Client: The target is a histone, with this sequence: MAILPKAPVKRILSNSGVSRVSDDAVDALIDVLEEYGEEIAKKSIKLAKHADRKTIKASDILLASD

The starting antibody Fv is: VH: QVQLVQSGAEVKKPGSSVKVSCKASGGTFGSNRFSWVRQAPGQGLEWMGWILPDSGKTNYAQKFQGRVIITADESSNTAYMELNSLKSEDTAVYYCAKRTSEYIYYGGDWPEEFELIWGQGTMVTVSS VL: DIVLTQTPLSLPVSLGDQASISCRSSQSLDDNDGNTYLHWYLQKPGQSPKLLIYKASNRFSGVPDRFSGSGSGTDFTLKISRVEAEDLGVYFCSQEYRYSPETFGAGTKLELK

The predicted pose of the binder on its target:
């Protein structure tokens, strides 16, 4: 099962001006978002470890997404 | 009125291949998923795989991996299923099914338009 | 693969009877939005399957209101409030849970006593 529910992903689509979307397209967007989130999370782990911290800070997320 | 029309019955020898077509006619609500399902005489339904025609993405049942090739031609609205290395156990009616699921944004909600229809079936007989 | 177990496999009825068919899944078919990816079909002799109920409880267009579906998670039921002659045939449940191969129940034959 995917982590992200369809409802918030569809809300992102409507906020961006999408008015019609297939169910398979929602699934594809979920996959893209989860892959990107995992990538950022993995980079943030390395950044925190480099700073001798166990806790991921917002600055780690921001730097990892830069 | 949406209809799926499949190619005609075929008689094949063991070891050969068969390619069944499934042409969709009539309107649809966007991207479709085409599934192939077979039914041996007197038996239940067995899913073989599906394709998303717009991307070409496929998903095959493990039993058929390596023997089945599902393709689609979006310009002709036709899906194809090719089954290789035929055996007598492959004698069955082969169905295509078209699934359409779309969300339409209106008034803060996403009502779903859902459709799932089946072709008439194609009898494939494998005998020596 | 997700296994769907239908009971009964044969259901003899008289016209006008209420009929009830069960489908049990080897794992939950719910997503985290509460959608349930179980469908019901009727296959009449010599015909292809026809959709009756989608996502556990939604009656497909043109299907009489004597047909109803219920359930969530792993346990699902199709009910026919008053069986008519046109309702005879084999009923299948199917699932299309995301990322899993599609599977079908073995079928329930609704037939006259």
């Amino acid at each position: 099962m995917a982590i992200l529910p369809k409802a918030p992903v569809k809300r992102i689509l409507s906020n961006s001006g999408v008015s019609r979307v297939s169910d398979d397209a929602v699934d594809a967007l979920i996959d893209v978002l989860e892959e990107y989130g995992e990538e950022i999370a993995k980079k943030s782990i390395k950044l925190a470890k480099h700073a001798d911290r166990k806790t991921i800070k917002a600055s780690d997320i921001l730097l990892a997404s830069d | 009125q949406v209809q799926l029309v499949q190619s005609g019955a075929e008689v094949k020898k063991p070891g050969s291949s068969v390619k069944v077509s499934c042409k969709a006619s009539g309107g649809t609500f966007g991207s479709n998923r085409f599934s192939w399902v077979r039914q041996a005489p007197g038996q239940g339904l067995e899913w073989m795989g599906w394709i998303l025609p717009d991307s070409g993405k496929t998903n095959y049942a493990q039993k058929f991996q390596g023997r089945v090739i599902i393709t689609a031609d979006e310009s002709s609205n036709t899906a194809y299923m090719e089954l290789n290395s035929l055996k007598s156990e492959d004698t069955a009616v082969y169905y295509c099914a078209k699934r359409t699921s779309e969300y339409i944004y209106y008034g803060g909600d996403w009502p779903e338009e859902f459709e799932l229809i089946w072709g008439q079936g194609t009898m494939v007989t494998v005998s020596s | 693969d997700i296994v769907l177990t239908q009971t009964p496999l044969s259901l003899p009825v008289s016209l006008g009877d209420q009929a009830s068919i069960s489908c049990r899944s080897s794992q939950s078919l719910d997503d985290n939005d509460g959608n349930t990816y179980l469908h019901w079909y009727l296959q009449k002799p010599g015909q292809s399957p026809k959709l009756l109920i989608y996502k556990a409880s939604n009656r497909f267009s043109g299907v009489p209101d004597r047909f109803s579906g219920s359930g969530s998670g792993t346990d699902f039921t199709l009910k026919i409030s008053r069986v008519e002659a046109e309702d005879l045939g084999v009923y299948f449940c199917s699932q299309e849970y995301r990322y899993s191969p599609e599977t079908f129940g073995a079928g329930t034959k609704l037939e006259l006593k």

Consultant: Every structure and binding outcome here is a computed prediction, not a measurement.

Client: Numbering each chain sequentially, the first candidate has histidine in place of heavy Ser31, threonine for heavy Ser101, proline for heavy Tyr103 and asparagine for light Asp33. On the target, these respectively graze Ser22, hydrogen-bond to Asp23, pair with Val21's backbone and hold the backbone of Lys6 and Ala7. Is it correct that this outperforms the start?

Consultant: No, it is predicted to underperform badly, with no reliable pose. Proline cannot donate a backbone hydrogen bond, which may matter, but the four swaps cannot be separated.

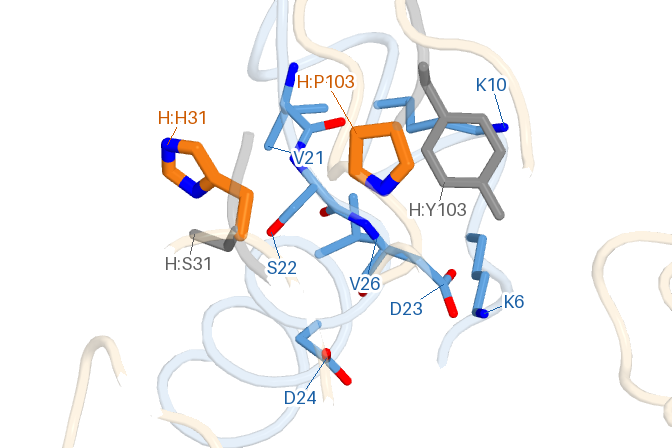
Heavy Tyr103 to proline and Ser31 to histidine, overlaid on the earlier pose near target Val21, Ser22 and Asp23, with old side chains gray, new ones orange and the target blue. Each close-up shows one of several predicted models, with close polar atoms joined by dashes; some don't hold up in repeat predictions, and the text doesn't count them.

Client: Heavy Tyr103, in CDR-H3, also packs against target Lys10, Val21, Asp23 and Val26, and hydrogen-bonds to Asp23. Would aspartate in its place disrupt binding?

Consultant: Yes, predicted binding is severely disrupted, and no dependable pose emerges. Aspartate probably loses the ring's packing while bringing negative charge near target Asp23.

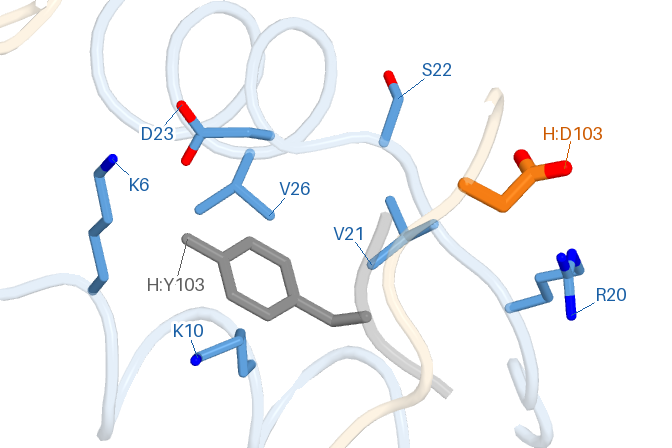
Heavy Tyr103 to aspartate, overlaid on the earlier pose near target Lys10, Asp23 and Val26.

Client: Heavy Ile104 rests against target Arg20. Would phenylalanine in its place leave the antibody binding any differently?

Consultant: Yes, far more weakly, by prediction. The placement becomes uncertain. The ring may be too bulky here, though that contact alone doesn't explain so large a loss.

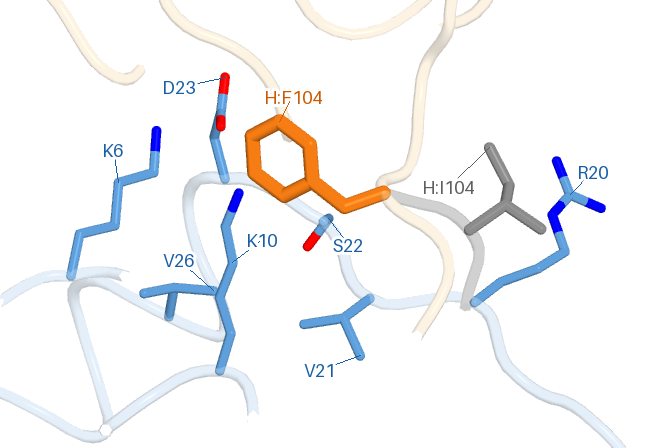
Heavy Ile104 to phenylalanine, with target Arg20, Val21 and Ser22.

Client: Light Asn32, in CDR-L1, touches target Met1 and Pro5 and hydrogen-bonds to the backbone of Ala2 and Ile3. How would you classify binding with glutamine in its place?

Consultant: Increased, in the prediction. Glutamine keeps those hydrogen bonds and the Pro5 contact, but leaves Met1. Its longer reach may present the same amide more comfortably to the target's N-terminal loop. This becomes the working design.

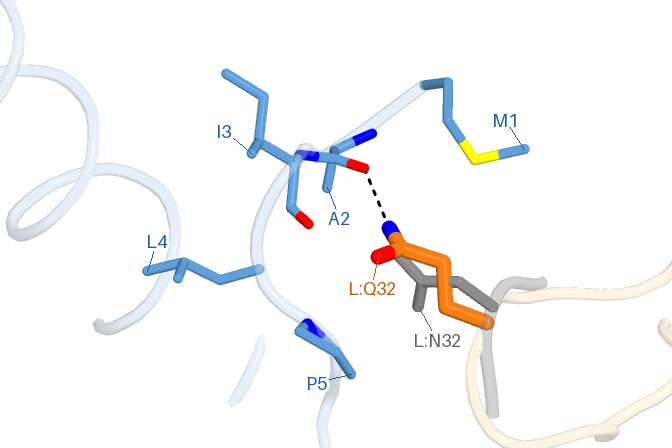
Light Asn32 to glutamine, beside target Met1 through Pro5.

Client: Take glutamate in place of heavy Arg99, glutamine for heavy Glu102, glutamate for light Asp30 and arginine for the new light Gln32. The heavy pair form salt bridges with target Asp23 and Arg20 respectively, while light Asp30 has no lasting contact. Would binding suffer?

Consultant: Yes, it is expected to suffer. Both salt bridges vanish. Light Arg32 keeps the backbone bonds and adds packing on target Met1 and Ile3, and heavy Trp110 gains a bond to target Lys10's backbone. The lost charge pairs plausibly outweigh those additions.

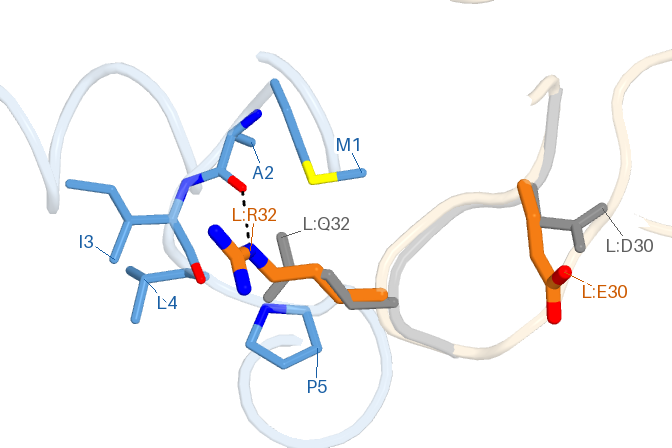
Light Gln32 to arginine and Asp30 to glutamate, near target Met1, Ile3 and Pro5.

Client: Heavy Trp110 lies across target Lys10, Ser14, Val18, Ser19 and Val21. Would phenylalanine in its place be a gain or a loss?

Consultant: A predicted loss. Phenylalanine reaches only target Lys10 and Ser14. A single ring seems too small to span from that helix to the neighbouring loop and strand.

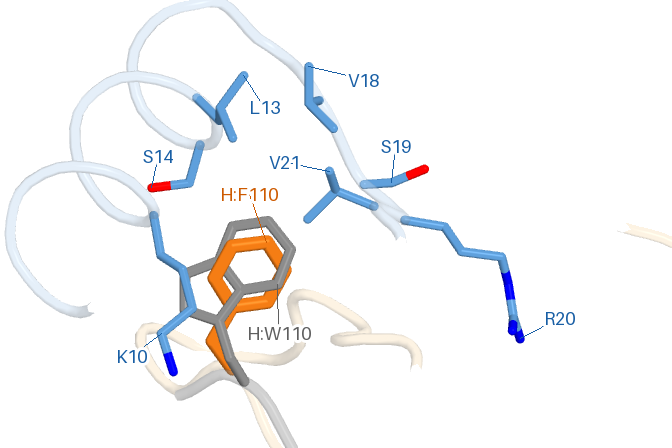
Heavy Trp110 to phenylalanine, with target Lys10, Ser14, Val18 and Val21.

Client: Is it correct that lysine in place of heavy Tyr103, the ring against target Lys10, Val21 and Val26, outperforms the working design?

Consultant: No, it falls far short in the prediction, without a settled pose. Since both charges fare badly here, the site probably needs the ring's broad packing surface.

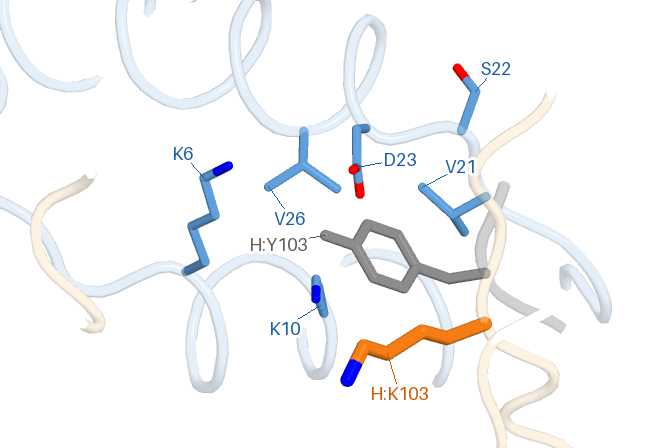
Heavy Tyr103 to lysine, among target Lys10, Val21, Asp23 and Val26.

Client: Would valine in place of heavy Trp110, which covers the target patch from Lys10 to Val21, disrupt binding?

Consultant: Yes, predicted binding is badly disrupted. Valine makes no lasting contact. Heavy Tyr105 picks up target Val18, Val21 and the Lys10 backbone, apparently without compensating. From tryptophan to phenylalanine to valine, less coverage tracks with poorer outcomes.

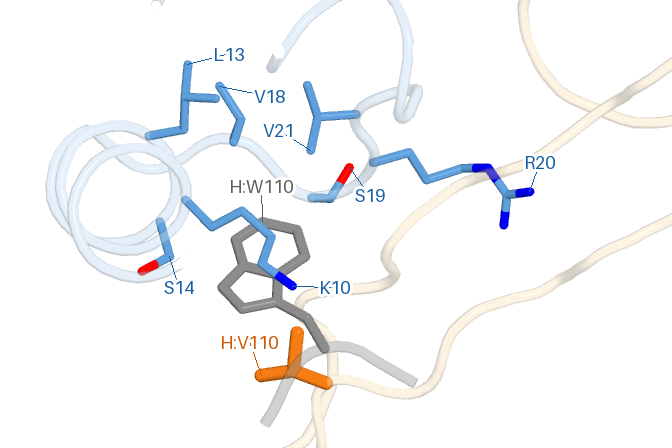
Heavy Trp110 to valine, near target Lys10, Ser14 and Val18.

Client: Consider arginine in place of heavy Leu52, valine for heavy Tyr103, tyrosine for heavy Trp110 and tryptophan for light Tyr97. Heavy Leu52 touches target Asp24, the heavy rings flank target Val21, and light Tyr97 brushes target Met1. Would binding be any different?

Consultant: Yes, it is computed to be much weaker, with no trustworthy pose. Shrinking both heavy aromatics is a likely cause, though nothing is isolated.

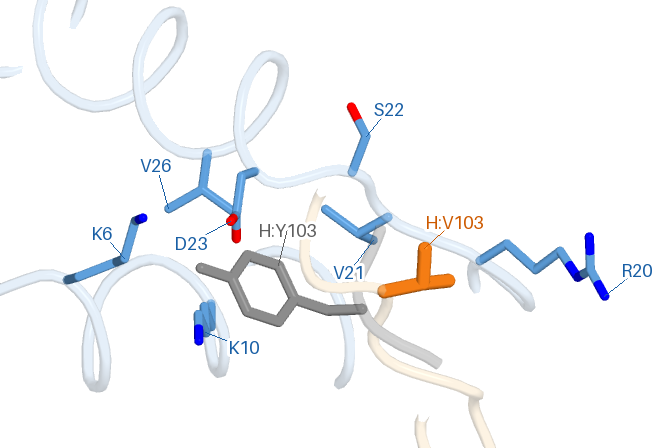
Heavy Tyr103 to valine, with target Lys10, Val21 and Val26.

Client: How would you classify aspartate in place of heavy Ser31, glycine for heavy Tyr105, tyrosine for heavy Trp110 and glutamine for light Asp33? On the target, the serine grazes Ser22, the tyrosine touches Ser14 and pairs with Ser19's backbone, the tryptophan covers the adjoining patch, and the aspartate holds Pro5 through Ala7.

Consultant: Predicted binding is sharply decreased, and the pose is unresolved. Glycine removes a ring and may loosen CDR-H3, but any of the swaps could contribute.

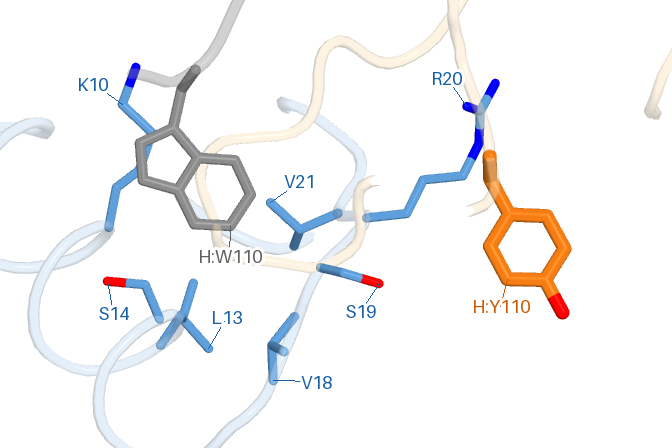
Heavy Trp110 to tyrosine, overlaid on the earlier pose near target Lys10, Ser14 and Val21.

Client: Suppose histidine goes in place of heavy Ser101, tyrosine for light Gln32, phenylalanine for light Asp33 and valine for light Tyr99. The serine pairs with target Asp23's backbone, while the light residues contact the target between Met1 and Ala7. Would binding suffer?

Consultant: Yes, greatly, according to the model, which finds no convincing pose. Two bulky rings replace polar side chains that hydrogen-bond to target backbone, perhaps leaving it unsatisfied.

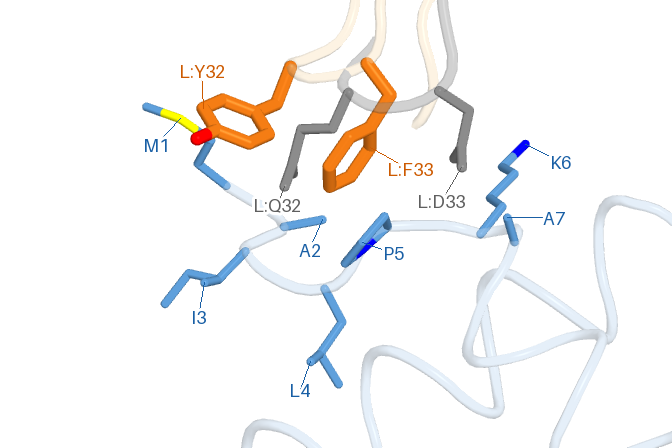
Light Asp33 to phenylalanine and Gln32 to tyrosine, along target Met1 through Ala7.

Client: What about asparagine in place of heavy Arg33, leucine for heavy Ile104, glutamate for light Asp33 and phenylalanine for light Tyr37? On the target, the arginine forms a salt bridge with Asp24, the isoleucine touches Arg20, and both light residues hydrogen-bond to Lys6. Gain or loss?

Consultant: A large predicted loss, with no clear placement. The swaps look modest, but removing a charge and a bonding hydroxyl could weaken two separate anchors.

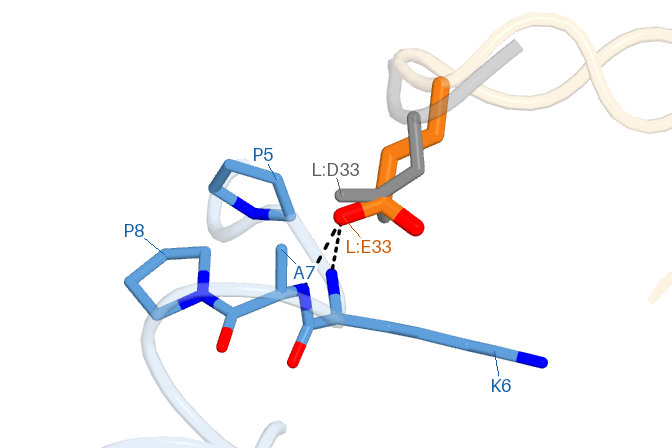
Light Asp33 to glutamate, beside target Pro5, Lys6 and Ala7.

Client: Another candidate has histidine in place of heavy Tyr103, leucine for heavy Tyr105, tryptophan for light Gln32 and glutamate for light Asp33. The tyrosines pair with target Val21 and Ser19, and the light residues bond to the target's N-terminal backbone. Is it correct that this beats the working design?

Consultant: No, it is predicted to do far worse and has no reliable pose. Both contact regions change together, so the cause is uncertain.

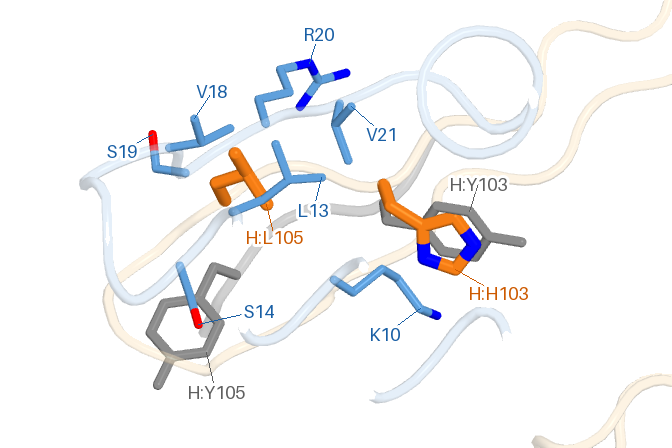
Heavy Tyr103 to histidine and Tyr105 to leucine, overlaid on the earlier pose near target Ser14, Ser19 and Val21.

Client: Would glutamine in place of heavy Arg33, leucine for heavy Ile104, serine for heavy Glu113 and glutamate for light Tyr99 disrupt binding? On the target, the arginine pairs with Asp24, the isoleucine and glutamate engage Arg20, and the tyrosine lies against Met1 and Ala2.

Consultant: Yes, severely, in the prediction, leaving the pose in doubt. Two salt-bridge partners go, and the new glutamate may be repelled by target Asp27 and Asp31.

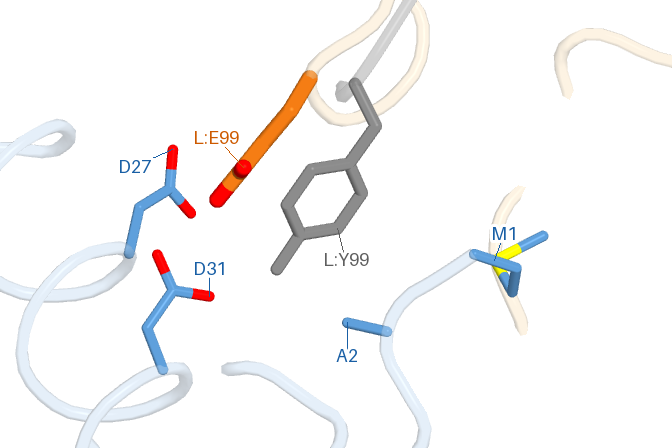
Light Tyr99 to glutamate, overlaid on the earlier pose near target Met1, Asp27 and Asp31.

Client: Light Asp31 only skims target Lys6. Would phenylalanine in its place change binding?

Consultant: Yes, it is modelled as much weaker. The ring finds no lasting contact. Light Asp33 gains a salt bridge to target Lys6 but loses that residue's backbone and Pro5, while light Gln32 loses its bond to target Ile3. The original aspartate may hold CDR-L1 in shape.

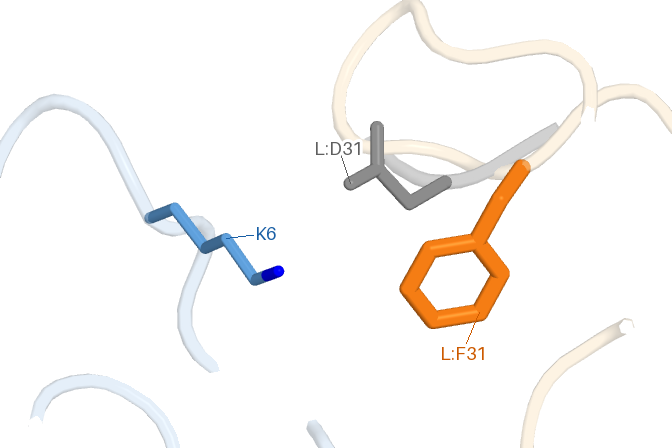
Light Asp31 to phenylalanine, near target Lys6.

Client: How would you classify isoleucine in place of heavy Leu52, histidine for heavy Ser101, isoleucine for heavy Pro111 and lysine for light Tyr99? On the target, the leucine touches Asp24, the serine pairs with Asp23's backbone, the proline has no lasting contact, and the tyrosine meets Met1 and Ala2.

Consultant: Predicted binding is increased, so all four carry forward. Light Lys99 keeps target Met1 and forms a salt bridge with target Asp31. Heavy His101 retains the backbone bond and packs against target Asp23, heavy Ile52 still touches target Asp24, and heavy Ile111 stays out of contact. Heavy Arg99 shifts from target Asp23 to Asp24, and light Asp33 loses its packing on target Ala7. The new charge pair plausibly helps, but no swap earns the credit alone.

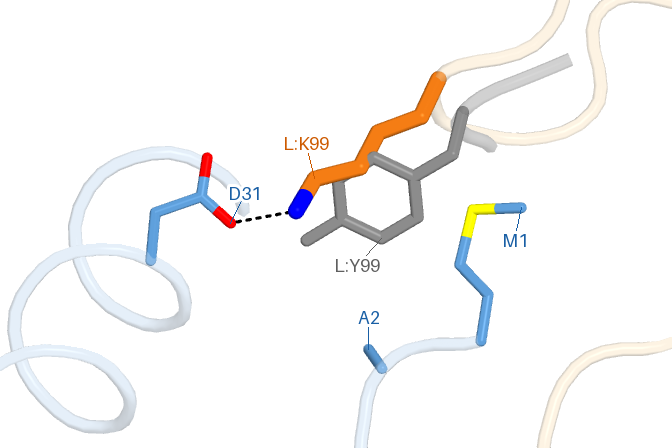
Light Tyr99 to lysine, with target Met1, Ala2 and Asp31.

Client: Which design is best overall?

Consultant: That one, combining light Gln32 with those four swaps. It has a confident modelled interface and is predicted to bind far better than the start: VH: QVQLVQSGAEVKKPGSSVKVSCKASGGTFGSNRFSWVRQAPGQGLEWMGWIIPDSGKTNYAQKFQGRVIITADESSNTAYMELNSLKSEDTAVYYCAKRTHEYIYYGGDWIEEFELIWGQGTMVTVSS VL: DIVLTQTPLSLPVSLGDQASISCRSSQSLDDQDGNTYLHWYLQKPGQSPKLLIYKASNRFSGVPDRFSGSGSGTDFTLKISRVEAEDLGVYFCSQEYRKSPETFGAGTKLELK

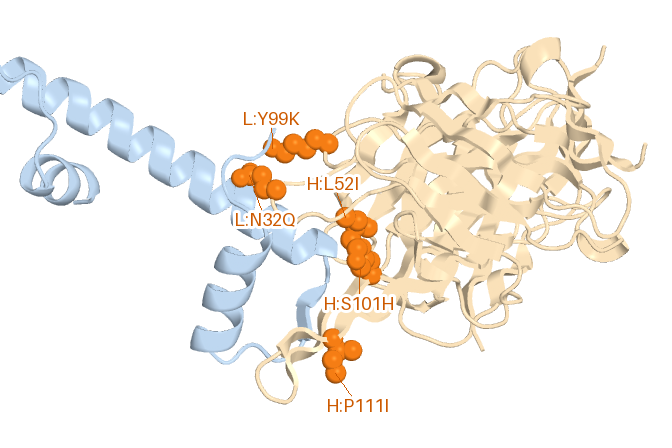
The final complex, with the target pale blue, the antibody pale orange and side chains that differ from the start as orange spheres.

Client: What does this target want from a binder?

Consultant: The predictions favor a CDR-H3 that pairs backbone to backbone with target Ser19, Val21 and Asp23 and covers the adjacent surface with large aromatics. Single swaps support tyrosine at heavy 103, tryptophan at heavy 110 and isoleucine at heavy 104. Heavy Tyr105 adds packing.

They also favor complementary charges, though that evidence comes from grouped swaps: heavy Arg33 and Arg99 at target Asp24, light Arg98 and Lys99 at the target's Asp27 and Asp31 patch, and heavy Glu102 and Glu113 at target Arg20. The target's N-terminal backbone suits polar partners, light Gln32 and Asp33, apparently supported by light Asp31.

They disfavor charge at heavy 103, smaller side chains at heavy 110, phenylalanine at heavy 104 or light 31, and combinations that strip away salt bridges.